Biochemist: How does this starting nanobody sit on its target, a KTSC domain-containing protein?

Target: MNDENTRAPEGQTPARPDIALFPVESNQVKAIGYDSATETLAMQFKHGAGAIYHYPGVTKELHEALMAAESIGKFFGKHIKPLPFTKYAPEPVAETAQQAEEAA

Starting design: EVQLVESGGGLVQAGGSLRLSCAASGFTISSYSSDWYRQAPGKQRVVVASILKNGFKIYSNSVKGRFTISRDNAKNTVYLQMNSLKPEDTAVYYCAADRESYSSDDPDYWGQGTQVTVSS

Backbone model:
């Protein structure tokens, strides 16, 4: 139906839904966000390239249990990590700074 | 002395049911999160069901809707009711207790395991 449009076929990563991320206290996890309307947990980790992970199918109650856990990293590894997820590339901070500088 | 002792495993035909028990001694089970793990031949041990200290229950996608975890505080025992069993459920099942502290990635205590074999 839309073969002529340049929207990529299977395998292309779609645009990341906007779920606000908030810092957390953890050796492994940098930030967590949650969208109750889509029941989607967003996570970013302290190591690696800063990829953002979305876990659909995380109920409000499971999110609350994660945020109340004594160790967020341990809870994640046991209960969230095995769930289906989509991995998104990190936001290009250096690209934004270069674009502003070049425009000047 | 802390012990977790699993029982209730065995051979069952596909579509059947089994109830596993995990009796705790030397500590109060409700002060811990309790888990059921399973390890299929040649595979890593994975959690399939958990009951948190506050009673919240968490299931893996592979068992959700078929397995039910429960806890009887008076008997200091955790149960796993396994319904609609499939050959893929064949594994050694381990009970574990976990304070979920930052200082350890693994559960604090493990049982010895009980074999569940589901034949077609």
């Amino acid at each position: 139906m839309n073969d002529e449009n340049t929207r990529a076929p299977e395998g292309q990563t779609p645009a990341r839904p906007d779920i606000a991320l908030f810092p957390v206290e953890s050796n492994q996890v940098k930030a967590i966000g949650y969208d109750s309307a889509t029941e989607t947990l967003a996570m970013q980790f302290k190591h690696g390239a800063g990829a953002i992970y979305h876990y659909p199918g995380v109920t409000k109650e499971l999110h609350e249990a994660l945020m109340a856990a004594e160790s967020i990293g341990k809870f994640f590894g046991k209960h969230i990590k095995p769930l289906p997820f989509t991995k998104y590339a990190p936001e290009p901070v250096a690209e934004t700074a270069q674009q502003a500088e070049e425009a000047a | 002395e802390v012990q977790l002792v699993e029982s209730g495993g065995g051979l069952v035909q596909a579509g059947g049911s089994l109830r596993l028990s995990c009796a705790a001694s030397g500590f109060t089970i409700s002060s811990y999160s309790s888990d059921w793990y399973r390890q299929a031949p040649g595979k890593q041990r994975v959690v399939v069901a958990s009951i948190l200290k506050n009673g919240f229950k968490i299931y893996s996608n592979s068992v959700k809707g078929r397995f039910t975890i429960s806890r009887d505080n008076a008997k200091n025992t955790v149960y796993l009711q396994m319904n609609s069993l499939k050959p893929e459920d064949t594994a050694v099942y381990y009970c574990a207790a976990d304070r979920e502290s930052y200082s350890s990635d693994d559960p604090d205590y493990w049982g010895q395991g009980t074999q569940v074999t589901v034949s077609s």

Structural biologist: It lies mainly against helices. The binder's CDR2 residues F56 and I58 cover a patch that includes the target's L62, A65 and F75, while D35 in CDR1 and D98 in CDR3 pair with target lysines. Numbering is sequential along each chain, with no antibody scheme. All structures and binding effects here come from computational prediction and scoring of the interface, not from measurement.

Biochemist: The binder's Y102, in CDR3, rests against the target's S71. What does Y102T do?

Structural biologist: It is predicted to improve binding and becomes the running best. T102 hydrogen-bonds to the target's K74, and the binder's K53 gains a salt bridge to target E70. A smaller side chain may let the loop settle closer.

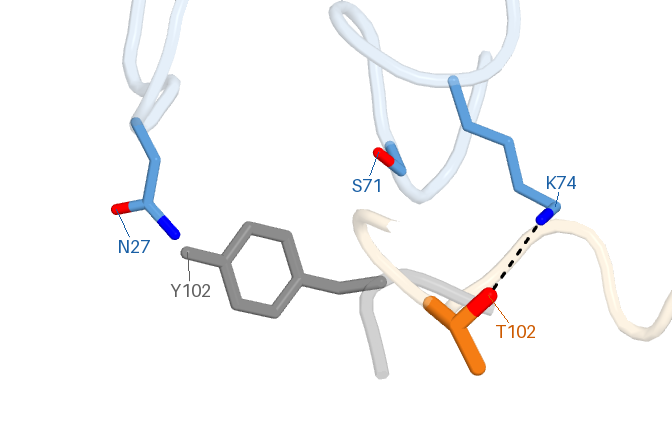
Y102T, with the old side chain gray, the new one orange, and target residues N27, S71 and K74 blue. The close-ups each come from a single predicted structure, whose polar contacts are dashed; the text counts only contacts that most of the models share.

Biochemist: Binder residues T102 and S104 both hydrogen-bond to target K74, the latter through the backbone. What about T102Y with S104D?

Structural biologist: Predicted binding is greatly reduced, and the binder cannot be placed reliably. Restoring tyrosine should only undo the earlier gain, so the aspartate probably adds to the damage.

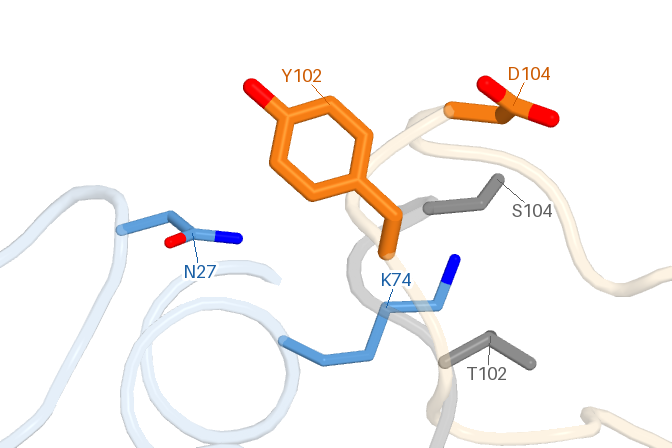
T102Y and S104D with the target's N27 and K74.

Biochemist: The binder's D35 forms a salt bridge with target K78. Suppose D35Y comes with S104E, at that backbone contact with K74?

Structural biologist: The pair is expected to hurt badly, and no convincing bound arrangement emerges. Losing the charge opposite K78 is a plausible cause, though the replacements aren't separated here.

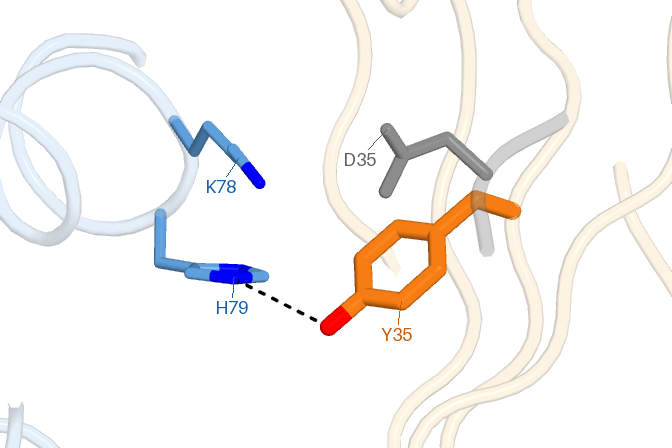
D35Y beside the target's K78 and H79.

Biochemist: In CDR2, S50 only grazes the target's K78 and H79. How does S50Y fare?

Structural biologist: It is far inferior by the score, with the binder's position left uncertain. There may be no room for an aromatic ring where serine fits.

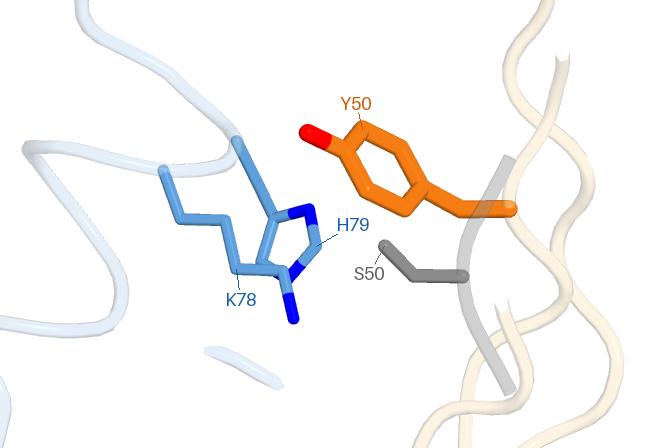
S50Y with target residues K78 and H79.

Biochemist: D105 in CDR3 makes faint contact with the target's Q28 and K74. What happens with D105L?

Structural biologist: Predicted binding is improved, so the running best now carries Y102T and D105L. The leucine lies against the target's K74, G77 and K78, and the binder's R99 gains a backbone hydrogen bond to K74. Lysine has a long hydrocarbon stem beneath its charged tip, which probably suits a nonpolar neighbour.

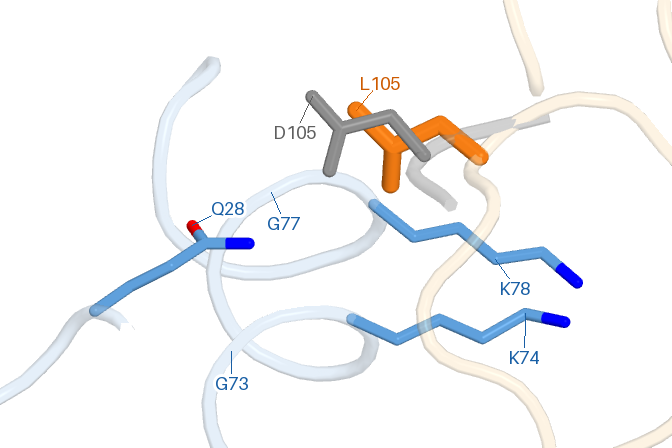
D105L among the target's Q28, K74, G77 and K78.

Biochemist: Nearby, the binder's S103 brushes the target's S71 and K74. And S103E?

Structural biologist: Predicted binding is essentially unchanged, and the replacement isn't kept. Glutamate makes a hydrogen bond to S71, but the cost of drawing a charged group out of water may cancel the benefit.

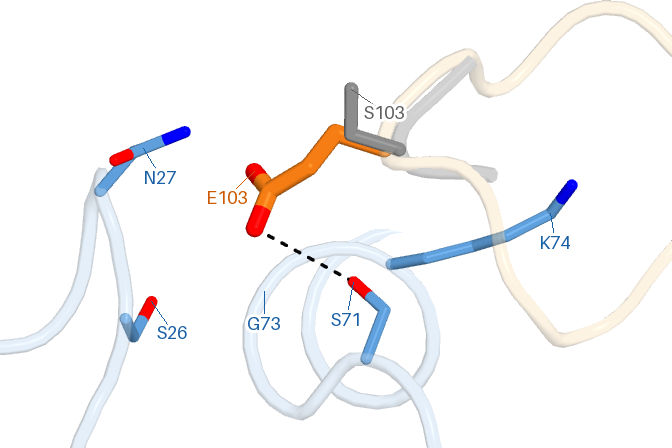
S103E with the target's N27, S71 and K74.

Biochemist: The binder's F56 now lies against the target's E61, L62 and A65. What comes of F56Y?

Structural biologist: It is predicted to impair binding severely. Of those partners, tyrosine retains only A65, and the binder's L105 loses its packing against target K78. The added hydroxyl needs space and a polar partner, so it may shift the ring along this helix.

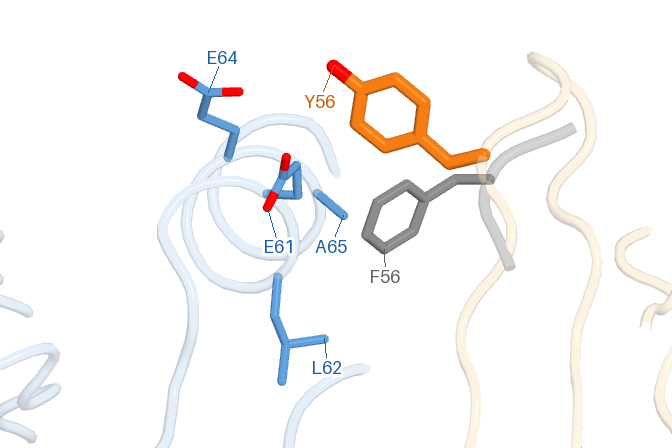
F56Y beside target residues E61, L62, E64 and A65.

Biochemist: In CDR3, D98 forms salt bridges with the target's K74 and K78, while E100 sits near the like-charged target E70. What about D98Y plus E100M?

Structural biologist: That candidate is far inferior by the score and yields no dependable complex. I suspect the loss of the acid between the lysines, but the methionine could contribute too.

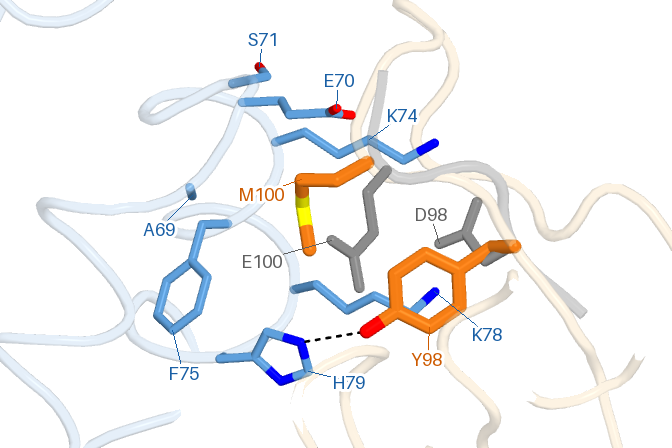
D98Y and E100M with target residues including E70, K74 and K78.

Biochemist: The binder's I58 nestles against the target's L62, F75 and H79. How does I58T compare?

Structural biologist: It is expected to hurt a great deal, and the binding orientation becomes unclear. Threonine is branched like isoleucine but smaller and polar, so it likely covers this largely hydrophobic patch poorly.

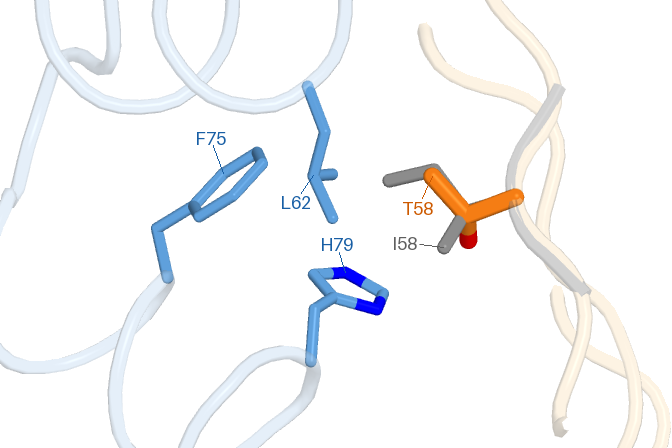
I58T laid onto the earlier design's pose, with the target's L62, F75 and H79.

Biochemist: Take F56I with L105S. The binder's ring contacts target E61, L62 and A65, and its leucine contacts K74, G77 and K78. What follows?

Structural biologist: Predicted binding is sharply reduced. I56 only skims the target's A65 and A68, S105 hardly reaches K74, and the binder's R99 loses its backbone bond. Packing thins in both places, so either replacement could be responsible.

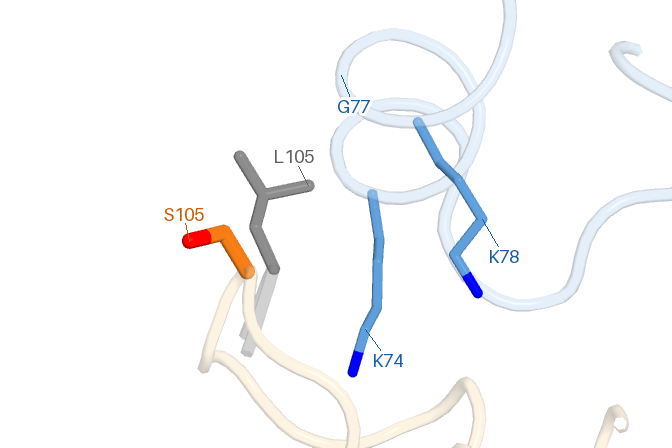
L105S with the target's K74, G77 and K78.

Biochemist: Back at the binder's D35, the salt-bridge partner of target K78, what does D35I do?

Structural biologist: It is predicted to impair binding heavily, leaving no trustworthy placement. Isoleucine cannot balance the lysine's charge, which suggests that this position needs to meet the charged tip.

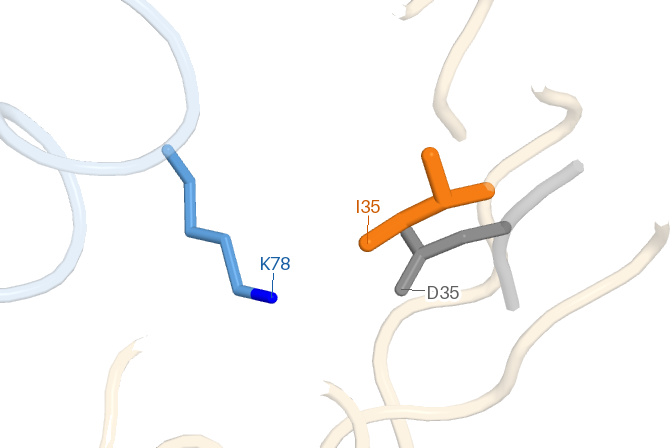
D35I next to the target's K78.

Biochemist: The binder's E100 lies close to another acid, the target's E70. What is the result of E100A?

Structural biologist: It is inferior by the score. Alanine makes only glancing contact with target E70, S71 and K74. The binder's D98 gains packing against K74, but R99 loses its backbone bond and L105 its packing against both lysines. Any relief from repulsion seems outweighed by a rearranged loop.

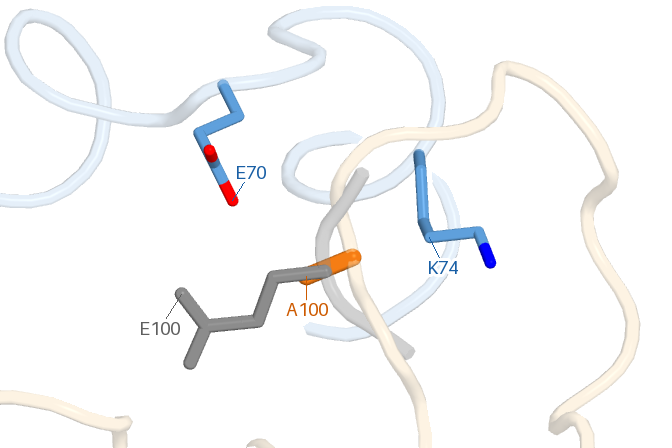
E100A with target residues E70 and K74.

Biochemist: The binder's R99 has a backbone hydrogen bond to target K74, and T102 also bonds to that lysine. How about R99F with T102I?

Structural biologist: Together they are expected to hurt greatly. Both bonds disappear, leaving F99 in marginal contact with target E70, and I102 with N27 and S71. The binder's E100 moves away from E70, but L105 comes off K74 and G77. The loop probably shifts, though I can't assign that to either replacement.

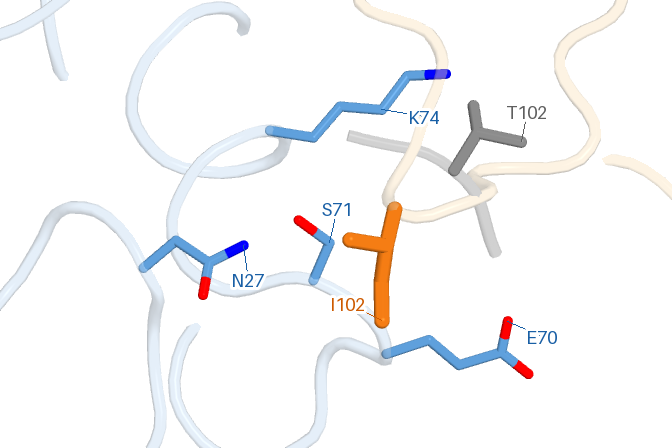
T102I among the target's N27, E70, S71 and K74.

Biochemist: And L105S alone, where the binder's leucine covers target K74, G77 and K78?

Structural biologist: Predicted binding is greatly reduced. Serine keeps just a light touch on K74, and a backbone bond to that lysine appears at the binder's D106 as the one at R99 goes. This points to the value of leucine's nonpolar bulk. It could also account for the result with F56I, whose own effect stays unknown.

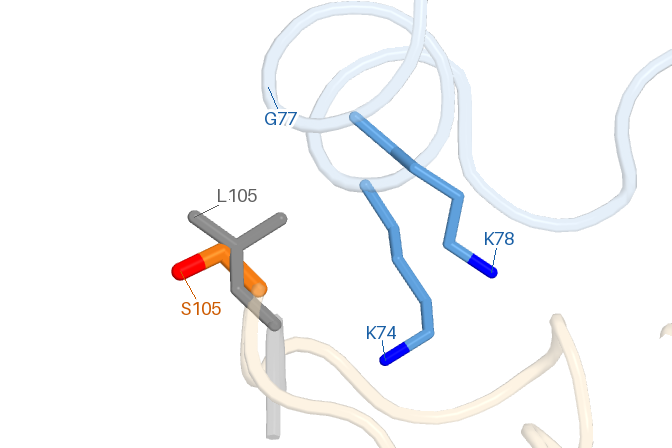
L105S beside target residues K74, G77 and K78.

Biochemist: What if the binder's D35, paired with target K78, gets the replacement D35E?

Structural biologist: The candidate is far inferior by the score. Glutamate keeps the salt bridge and also lies along K78, while the binder's L105 trades its packing there for a backbone hydrogen bond. Charge alone seems insufficient, and the extra length may disturb how the lysine sits against the leucine.

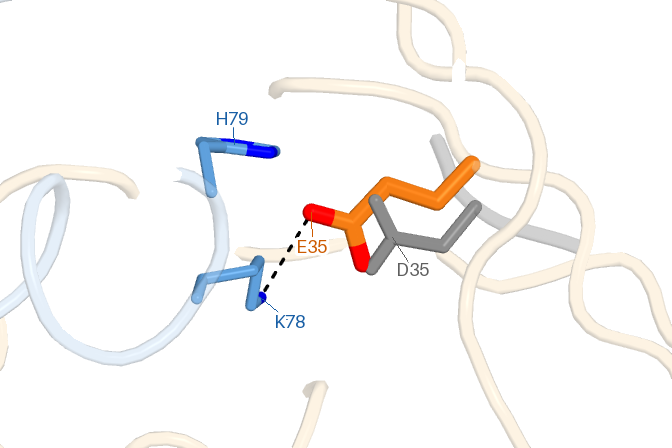
D35E with the target's K78 and H79.

Biochemist: The binder's D98 bridges target K74 and K78, and its E100 neighbours target E70. What do D98E and E100K do together?

Structural biologist: They are predicted to impair binding markedly. E98 keeps the salt bridges and rests against K74, but K100 scarcely meets E70. The binder's R99 and T102 lose their bonds to K74, and L105 its packing there. Matching charges apparently cannot make up for altered loop geometry, whichever replacement causes it.

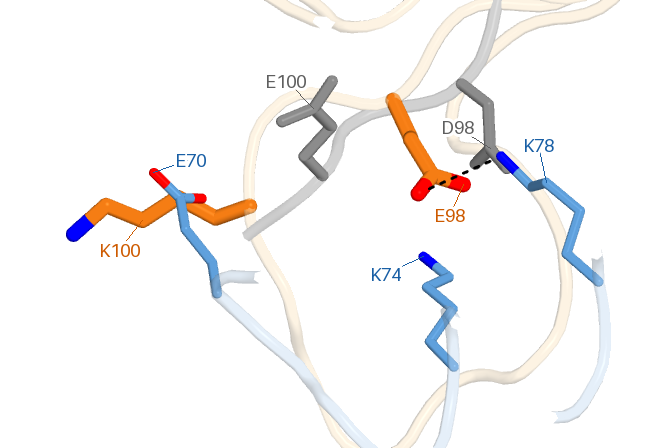
D98E and E100K with target residues E70, K74 and K78.

Biochemist: Consider I58V with S104E. The binder's I58 touches target L62, F75 and H79, and S104 has its backbone bond to K74. How does that go?

Structural biologist: Predicted binding is much reduced. E104 keeps the bond, but V58 no longer reaches L62. The binder's F56 slides from target E61 and L62 to E64, and R99 loses its bond. New packing of binder L52 against F75, and of D98 against K74, doesn't compensate. Uncovering L62 may matter, although neither replacement is isolated.

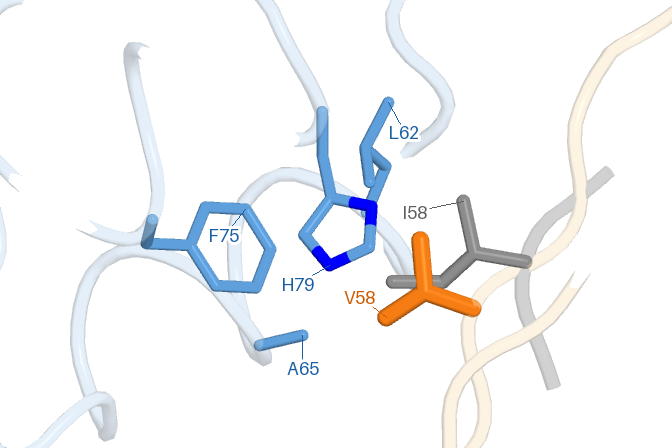
I58V among the target's L62, A65, F75 and H79.

Biochemist: S33 in CDR1 is just within reach of target K78. What about S33D?

Structural biologist: It is expected to hurt substantially. The aspartate finds no lasting partner on the target, while the binder's R99 loses its bond and L105 its packing against K74 and G77. Another acid near the binder's existing ones might unsettle CDR3, but the contacts show no direct cause.

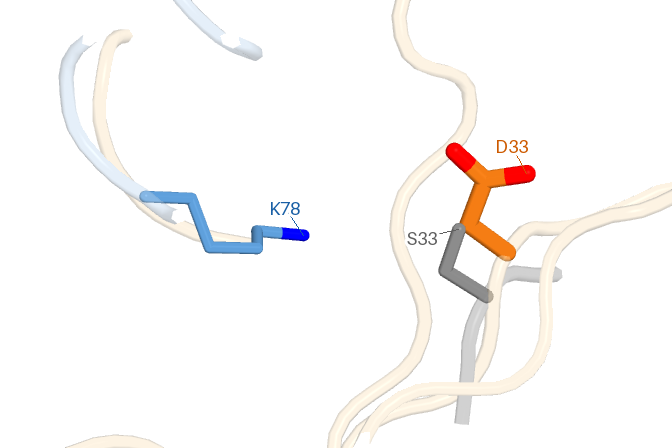
S33D with the target's K78.

Biochemist: I29 in CDR1 has no consistent target contact, and the binder's T102 hydrogen-bonds to target K74. How do I29L and T102S fare?

Structural biologist: This candidate is superior by the score and becomes the running best. L29 still makes no regular contact, and S102 engages K74 through a backbone hydrogen bond. Serine may ease the loop's fit, or leucine may adjust CDR1 from within, so the credit belongs to the pair.

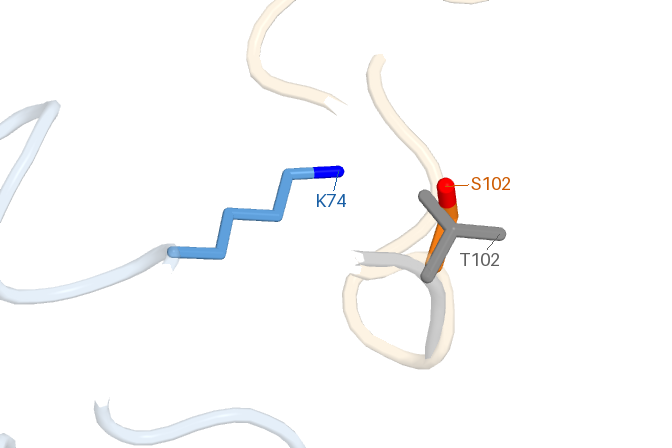
T102S beside the target's K74.

Biochemist: Which design is best overall?

Structural biologist: That one, which differs from the start by I29L, Y102S and D105L. It is far superior to the start by the score, and its interface is predicted with confidence.

Final design: EVQLVESGGGLVQAGGSLRLSCAASGFTLSSYSSDWYRQAPGKQRVVVASILKNGFKIYSNSVKGRFTISRDNAKNTVYLQMNSLKPEDTAVYYCAADRESSSSLDPDYWGQGTQVTVSS

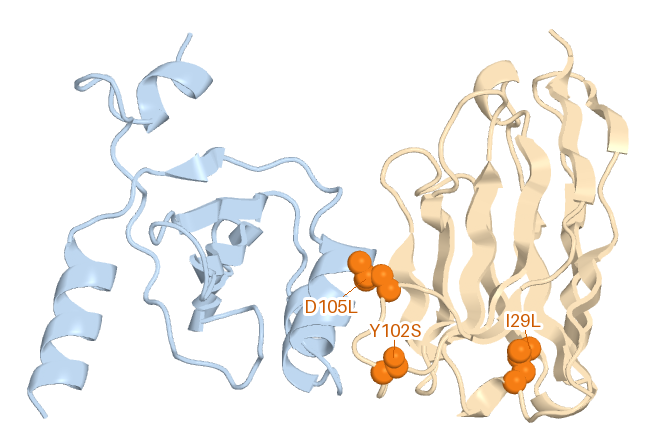
The whole final complex, with the target pale blue, the binder pale orange, and side chains that differ from the start as orange spheres.

Biochemist: So what does this target want from a binder?

Structural biologist: The predictions favor engaging the target's K74 and K78 in several ways at once. On the binder, short acids at 35 and 98 meet their charges, leucine at 105 lies along their stems, and positions 99, 102 and 104 make backbone hydrogen bonds with K74. A small hydroxyl-bearing residue suits 102. Alongside, the binder's hydrophobic F56 and I58 cover the target's patch around L62, A65 and F75, and its K53 pairs with target E70.

In the binder, the predictions argue against added polarity at 56 or 58, a small polar residue at 105, a bulky ring at 50, an acid at 33, and lengthening or removing the acid at 35. They also prefer glutamate to alanine at 100, despite the like charge nearby. Replacing D98 or putting an acid at 104 looks risky, though that evidence comes only from combined replacements.